Client: How does a small protein grip a helical surface where nonpolar side chains lie among charged ones? That is the problem at this site on a DUF4142 domain-containing protein from Pseudomonadaceae.

The target is: MKGTGILRGALLWGALLVSAPLLAADTGVQDFVSRASATSLANVGAAKLALSKSRSADVKTFAVHLIDDNTKAQVQLKTLAESRQLQLADGPDEASRARLKDLEARQDDFDAAFASSQVRAQEEALQLFSEAAQQTEDEDLRQFAQNNLAVLRLHLQMARQLAQTHGSG

My 73-residue starting minibinder is: SAEEFTRSLRGTLRIAANHFQEQRRAQSSPAGKEAVVAEFDGFLTRVFARIRDQISKATFDGLRAEFKARVRS

A model of the two together, with the target as the first chain:
Amino acid sequence: MKGTGILRGALLWGALLVSAPLLAADTGVQDFVSRASATSLANVGAAKLALSKSRSADVKTFAVHLIDDNTKAQVQLKTLAESRQLQLADGPDEASRARLKDLEARQDDFDAAFASSQVRAQEEALQLFSEAAQQTEDEDLRQFAQNNLAVLRLHLQMARQLAQTHGSG
Amino acid sequence: SAEEFTRSLRGTLRIAANHFQEQRRAQSSPAGKEAVVAEFDGFLTRVFARIRDQISKATFDGLRAEFKARVRS
């Protein structure tokens, strides 16, 4: 009796039926979920540094707004990810961790460095979510990305204002 | 200066209030509109908690009333 051919056929059959649509959908959708959650954690980390280190009303106000909006987005993203068995990031990405370490080391120039880093971070987030709003196959995750574009534009507007106020200083 | 601090705070609060006003106007139900105002009020409370050593409660409450009225308009 040669049961190995049946087991190989069943594995190949099962892998083809289960993995092809899952790999295509989950890979792209998983990438968005991972990057969106990592970006959100990085922004909250930077905002917490700002609340700890800044004495400036506009910086602290922006930091509170970042935390509020990212906490709301994290809850929504967690609900969507769990229902799809998708994995959230467990922290900021490597580049973001390096930027957070640099910000933490800043002293007199913290506000200027924070504002500059947030302009870049919000531009990157807006591009990520804009692409997901157009291309993501999952309707609810596409709508999530779409719904966050206005708040990301607001964050970028606020970050640019901070950069004008605190730049060069 | 206290004047620069308040001016900077007002500028940033105006940008935030404009956004919440747009969110409120986009709500189709009275309950949804009130939820947006409550969210903005919660945001203002958290801002005050972070700057209360730099501004009097009386001054901040004036800003709270002003910008809540803006969100409601």

Consultant: It has to cover nonpolar surface while leaving the charges either water or a partner. Here it presents two helices and a loop. Every structure and outcome I describe is a computed prediction, untested by experiment.

Client: In what direction, if any, would p.Glu39Leu + p.Arg46Lys move binding?

Consultant: Sharply downward, by prediction. On the binder's second helix, Glu39 and Arg46 form salt bridges with target Lys72 and Asp68, respectively. Leucine removes one charge, and lysine keeps the other but offers fewer hydrogen bonds. The variant cannot be placed reliably, so weakened charge pairing is only an inference. The starting design remains our baseline.

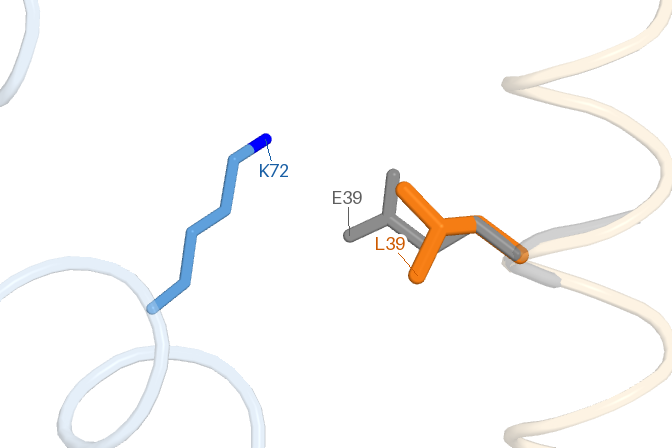
The p.Glu39Leu substitution overlaid on the baseline pose near target Lys72, with the old side chain gray, the new one orange and target residues blue. Here and below, any dashes link polar atoms that lie close in one sampled model; the description keeps to bonds found in a majority of the models.

Client: Would you keep p.Leu9Trp + p.Ile51Ala or drop it?

Consultant: Drop it; predicted binding suffers badly. Leu9, on the binder's first helix, rests against target Ala57, while Ile51, on the second, meets target Lys60. Tryptophan may crowd one spot as alanine hollows the other, but no dependable arrangement emerges to confirm either.

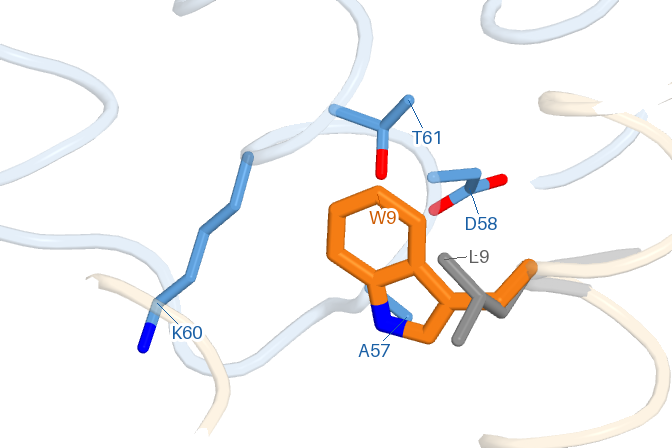
The p.Leu9Trp substitution overlaid on the baseline pose, with target Ala57, Asp58, Lys60 and Thr61.

Client: Is p.Ile15His + p.Gln54Trp likely to be harmful?

Consultant: Yes, it is predicted to be very harmful. Binder Ile15 lies against target Gln157 and Met158, and Gln54, in the binder's loop, hydrogen-bonds to target Lys60 and the Arg55 backbone. The variant's position is uncertain, but it plausibly sacrifices both nonpolar packing and the amide's bonds.

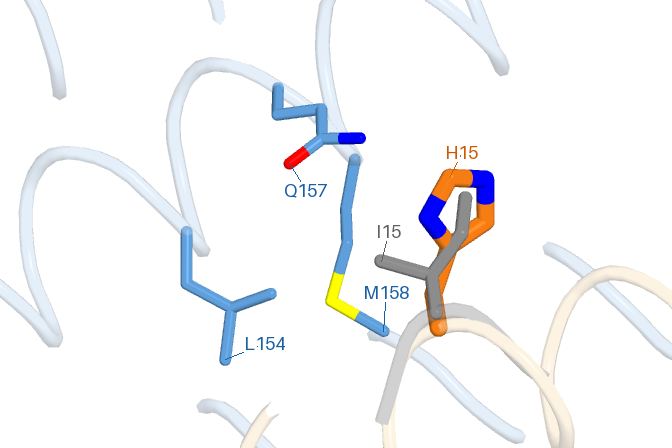
The p.Ile15His substitution overlaid on the baseline pose, with target Leu154, Gln157 and Met158.

Client: If p.His19Tyr + p.Arg50Trp were made, would binding suffer?

Consultant: No, modelled binding improves, and this becomes the baseline. Binder Tyr19 keeps histidine's contacts with target Val151 and Leu154 and also reaches Ala150. Binder Trp50 retains the contact with target Leu51 and the backbone hydrogen bond to Lys60, adding Val64. Both cover more nonpolar surface, so this round cannot assign the credit.

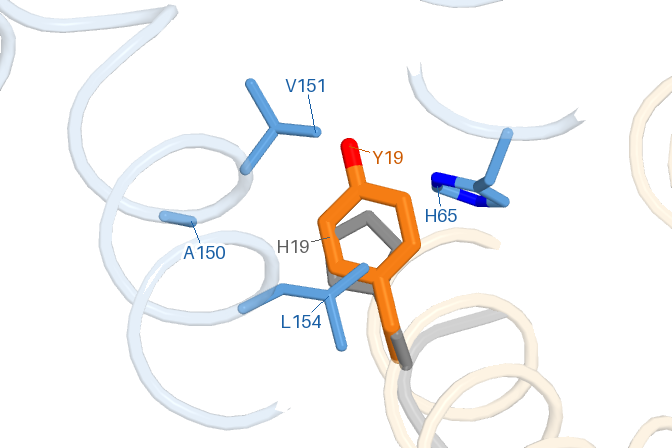
The p.His19Tyr substitution, with target His65, Ala150, Val151 and Leu154.

Client: Before I put p.Thr12Asn + p.Arg46His on the order sheet, does it hurt binding?

Consultant: Yes, computed binding falls steeply. Binder Asn12 touches target Asp58 and Thr61 as threonine does, but His46 makes only a hydrogen bond to target Asp68, replacing arginine's salt bridge and packing. Binder Ile15 also loses target Gln157. I suspect the shorter, mostly neutral histidine, though asparagine may contribute.

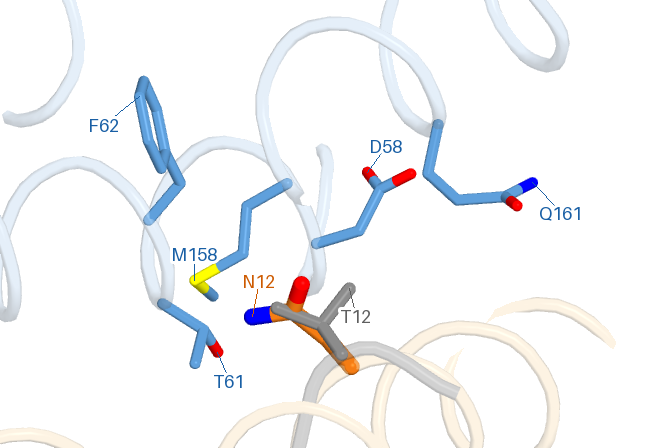
The p.Thr12Asn substitution, with target Asp58, Thr61, Phe62, Met158 and Gln161.

Client: Which way, if any, would p.Leu9Phe + p.Trp50Arg move binding?

Consultant: Upward in the predictions, so the baseline now carries Phe9, Tyr19 and the original Arg50. Phe9 sits on target Ala57 as leucine does, and Arg50 gives up target Val64. Elsewhere, binder Phe43 gains target Thr61, and binder Ile51 gains Ala57. The new ring may seat both helices better, although restoring arginine could also help.

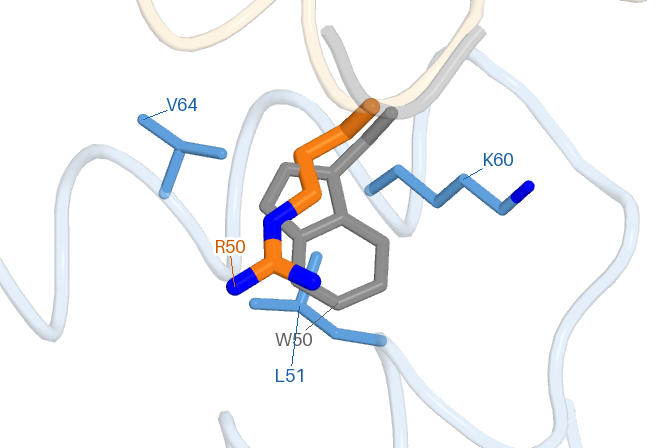
The p.Trp50Arg substitution, with target Leu51, Lys60 and Val64.

Client: Should I keep or drop p.Leu13Met + p.Arg46Ala?

Consultant: Drop it; binding is expected to be far weaker. Binder residue 13 only grazes target Thr61 in either form. Ala46 abandons the salt bridge with target Asp68 and merely brushes Val64, while binder Phe20 loses target His65. That again suggests arginine's reach and charge matter.

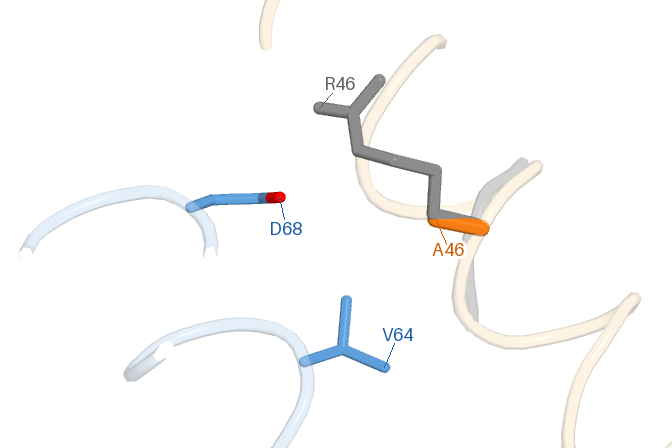
The p.Arg46Ala substitution, with target Val64 and Asp68.

Client: Is p.Phe20Asp + p.Glu39Tyr likely to harm binding?

Consultant: No, it is predicted to be about neutral, and the baseline stands. Binder Asp20 loses the ring's contact with target His65. Binder Tyr39 trades the salt bridge with target Lys72 for a hydrogen bond to Asp69. Either the old contacts contribute little or the new bond compensates.

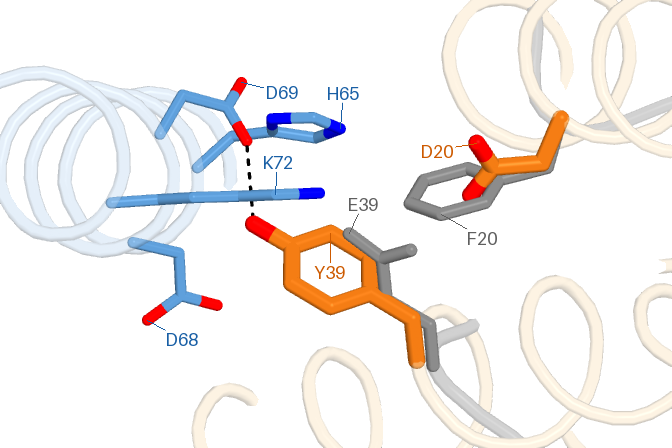
The p.Phe20Asp + p.Glu39Tyr substitutions, with target His65, Asp68, Asp69 and Lys72.

Client: Would binding suffer with p.Phe9Met + p.Phe43Gly?

Consultant: Yes, severely, as modelled. Binder Met9 still meets target Ala57. Binder Phe43, however, spans target Thr61, Val64 and His65, whereas glycine scarcely reaches Val64 and Asp68. First-helix contacts shift too, with binder Ala16 replacing Phe20 against His65. Glycine probably leaves a cavity and may loosen its helix, but methionine could share the blame.

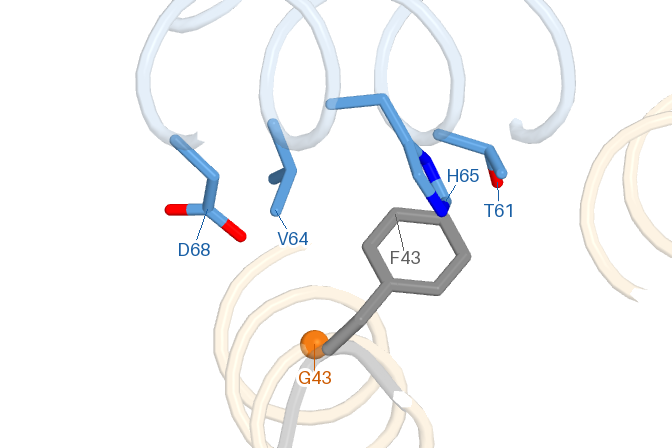
The p.Phe43Gly substitution, with target Thr61, Val64, His65 and Asp68.

Client: Before I order p.Tyr19Leu + p.Ile51Met, does it hurt binding?

Consultant: Yes, the predicted loss is large. Binder Tyr19 covers target Ala150, Val151 and Leu154, and binder Ile51 meets target Ala57 and Lys60. Both replacements are hydrophobic, so shape may matter beyond greasiness. Without a trustworthy placement, I cannot say which contact fails.

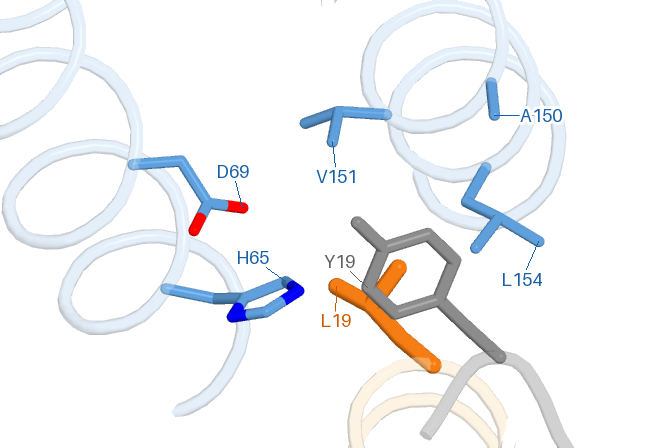
The p.Tyr19Leu substitution, with target His65, Asp69, Ala150, Val151 and Leu154.

Client: In what direction, if any, would p.Ala16Ser + p.Phe20Leu take binding?

Consultant: Neither; computed binding stays about level, and the baseline is unchanged. Binder Ala16 skims target Leu154 and Met158, whereas serine's hydroxyl hydrogen-bonds to His65. Binder Leu20 lets go of that same histidine. The gain and loss may cancel, or both may be minor.

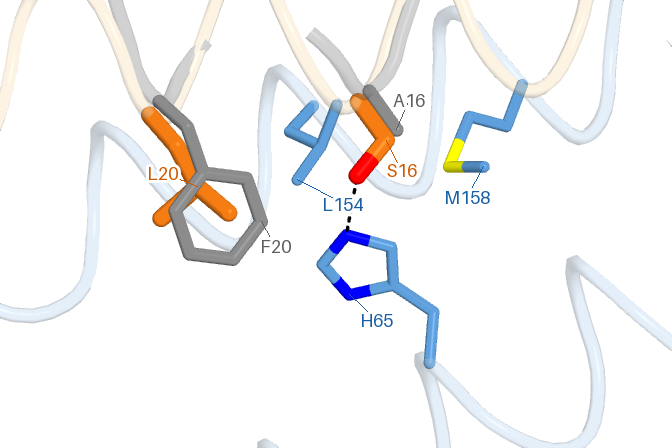
The p.Ala16Ser + p.Phe20Leu substitutions, with target His65, Leu154 and Met158.

Client: Would you keep p.Thr12Ala + p.Arg52Lys or drop it?

Consultant: Either way; predicted binding hardly shifts, so the baseline stays. Binder Ala12 preserves the contacts with target Asp58 and Thr61, suggesting that threonine's hydroxyl is dispensable. Residue 52, in the binder's loop, has no lasting contact as arginine or lysine.

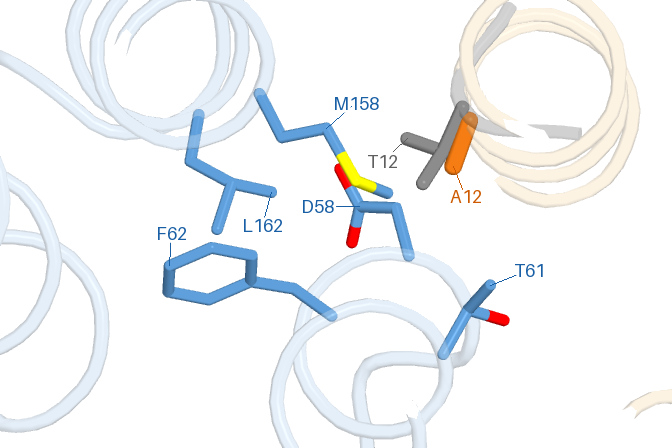
The p.Thr12Ala substitution, with target Asp58, Thr61, Phe62, Met158 and Leu162.

Client: Is p.Ile15Gln + p.Val47His likely to do harm?

Consultant: Yes, a great deal by prediction. Binder Ile15 lies along target Gln157, Met158 and Gln161, and binder Val47 nestles against target Thr61 and Val64. The variant has no convincing docked position. Both substitutions put polar groups where hydrocarbon packs, which probably costs hydration without supplying partners.

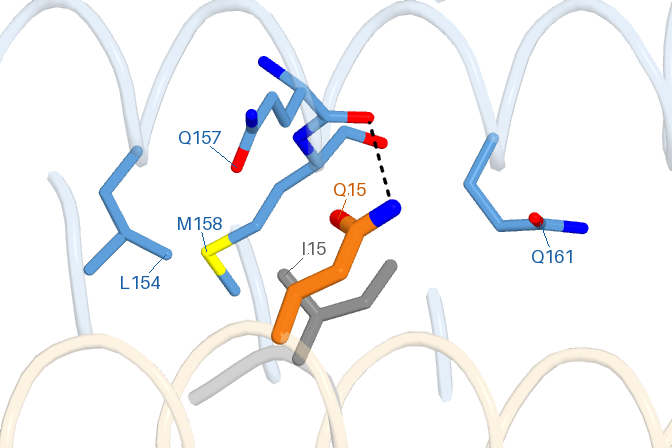
The p.Ile15Gln substitution overlaid on the baseline pose, with target Leu154, Gln157, Met158 and Gln161.

Client: If p.Leu13Ile + p.Tyr19Leu were made, would binding suffer?

Consultant: Yes, modelled binding drops a long way. Binder residue 13 remains marginal against target Thr61, while Leu19 holds target Val151 and Leu154 but misses Ala150. Binder Thr12, Phe20 and Phe43 also lose target Asp58, His65 and Thr61, respectively. Tyrosine's longer reach may help settle the whole interface, though isoleucine could also disturb the helix.

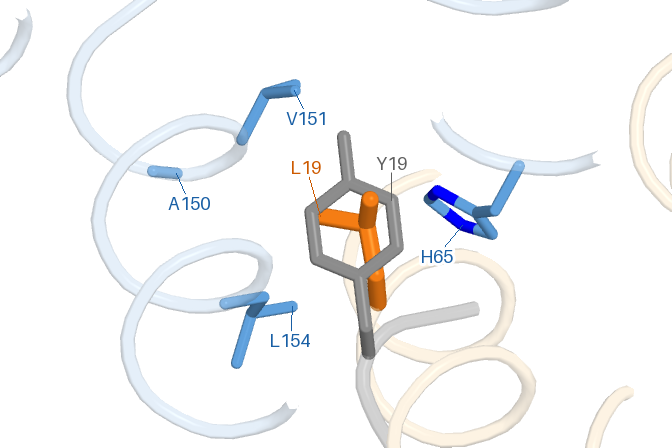
The p.Tyr19Leu substitution, with target His65, Ala150, Val151 and Leu154.

Client: Before p.Phe9Ser + p.Phe43Ser goes on the order sheet, does it hurt binding?

Consultant: Yes, expected binding is much poorer. Binder Ser9 still touches target Ala57, but Ser43 makes only glancing contact with target Val64, His65 and Asp68. Binder Thr12, Leu13 and Ala16 pick up contacts as Phe20 loses its own, and that rearrangement apparently cannot replace two aromatic rings.

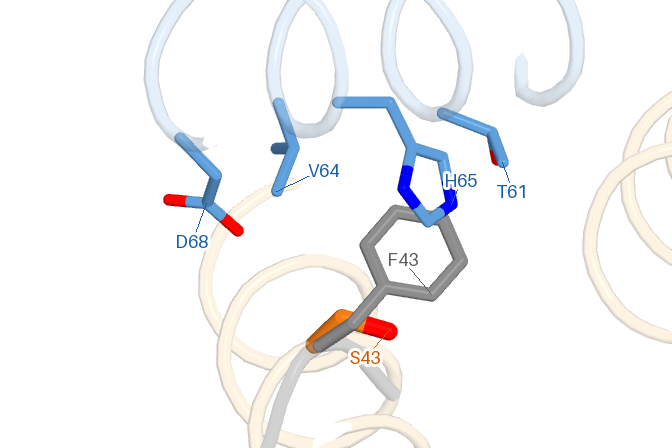
The p.Phe43Ser substitution, with target Thr61, Val64, His65 and Asp68.

Client: Where, if anywhere, would p.Tyr19Val + p.Val47Gln move binding?

Consultant: Far downward, as computed. Valine at binder position 19 is probably too short to cover target Ala150, Val151 and Leu154, and Gln47 brings a polar amide to the spot facing target Thr61 and Val64. I infer this from the baseline, since the variant's placement is unreliable.

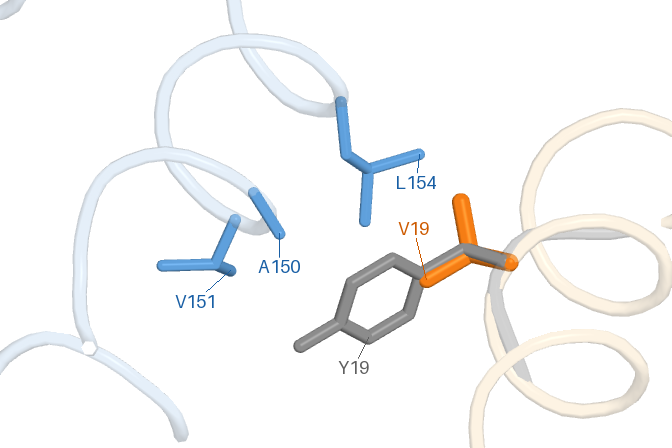
The p.Tyr19Val substitution overlaid on the baseline pose, with target Ala150, Val151 and Leu154.

Client: Is p.Phe9Leu + p.Ala38Arg one to keep or drop?

Consultant: Drop it; predicted binding suffers greatly. The contacts do not explain this: binder residue 9 meets target Ala57 either way, and neither Ala38 nor Arg38 on the binder's second helix steadily engages the target. The result fits a preference for Phe9, but arginine could act indirectly.

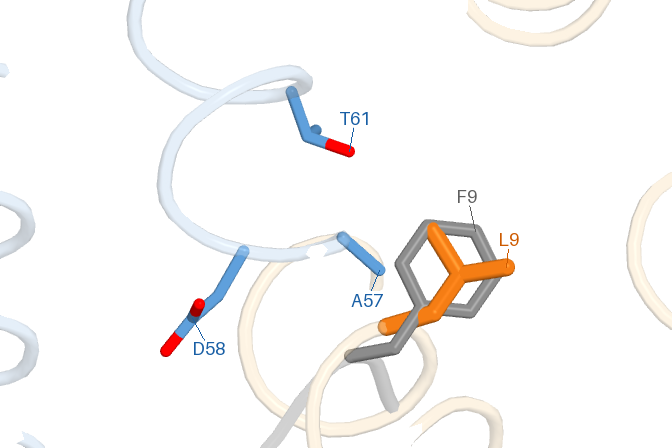
The p.Phe9Leu substitution, with target Ala57, Asp58 and Thr61.

Client: Is p.Phe43Val + p.Val47Trp likely to be harmful?

Consultant: Yes, the predictions make it very harmful. Binder Phe43 and Val47 sit a helical turn apart, sharing target Thr61 and Val64. Reversing large and small may leave a gap at 43 and a clash at 47, though there is no credible pose to check.

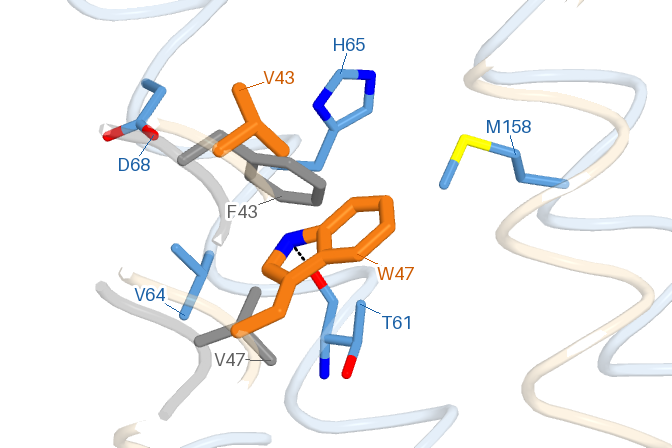
The p.Phe43Val + p.Val47Trp substitutions, with target Thr61, Val64, His65, Asp68 and Met158.

Client: Which design ranks highest overall?

Consultant: The baseline from round six, which differs from the start by p.Leu9Phe + p.His19Tyr. It is predicted to bind far better than the start, with a confidently modelled interface.

Its sequence is: SAEEFTRSFRGTLRIAANYFQEQRRAQSSPAGKEAVVAEFDGFLTRVFARIRDQISKATFDGLRAEFKARVRS

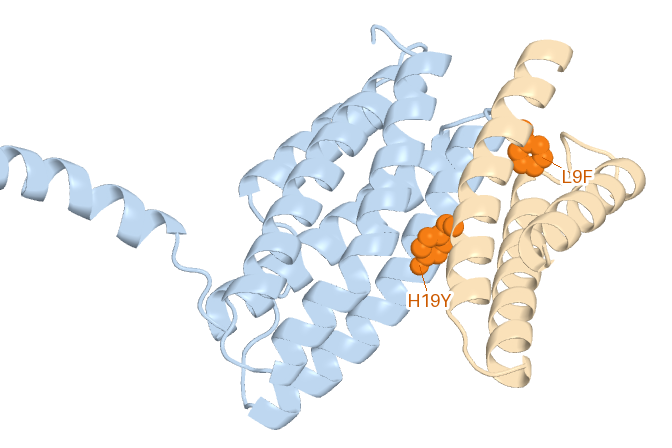
The whole final complex, with the target pale blue, the binder pale orange and the changed side chains, Phe9 and Tyr19, as orange spheres.

Client: So what does this target want from a binder?

Consultant: The predictions favor aromatic rings at three binder positions: Phe9 on target Ala57, Tyr19 across Ala150, Val151 and Leu154, and Phe43 over Thr61, Val64 and His65. Around them they favor branched hydrocarbons at binder Ile15, Val47 and Ile51, plus the long, positive Arg46 paired with target Asp68. The best design also retains Arg50 and Gln54, both hydrogen-bonded to target Lys60. Because substitutions come in pairs, each single preference is an inference.

Binder positions 12, 16, 20, 39 and 52 tolerate certain replacements, with no predicted gain. The predictions argue against shrinking the three rings, putting polar groups at 15 or 47, moving bulk from 43 to 47, or giving up the arginine at 46.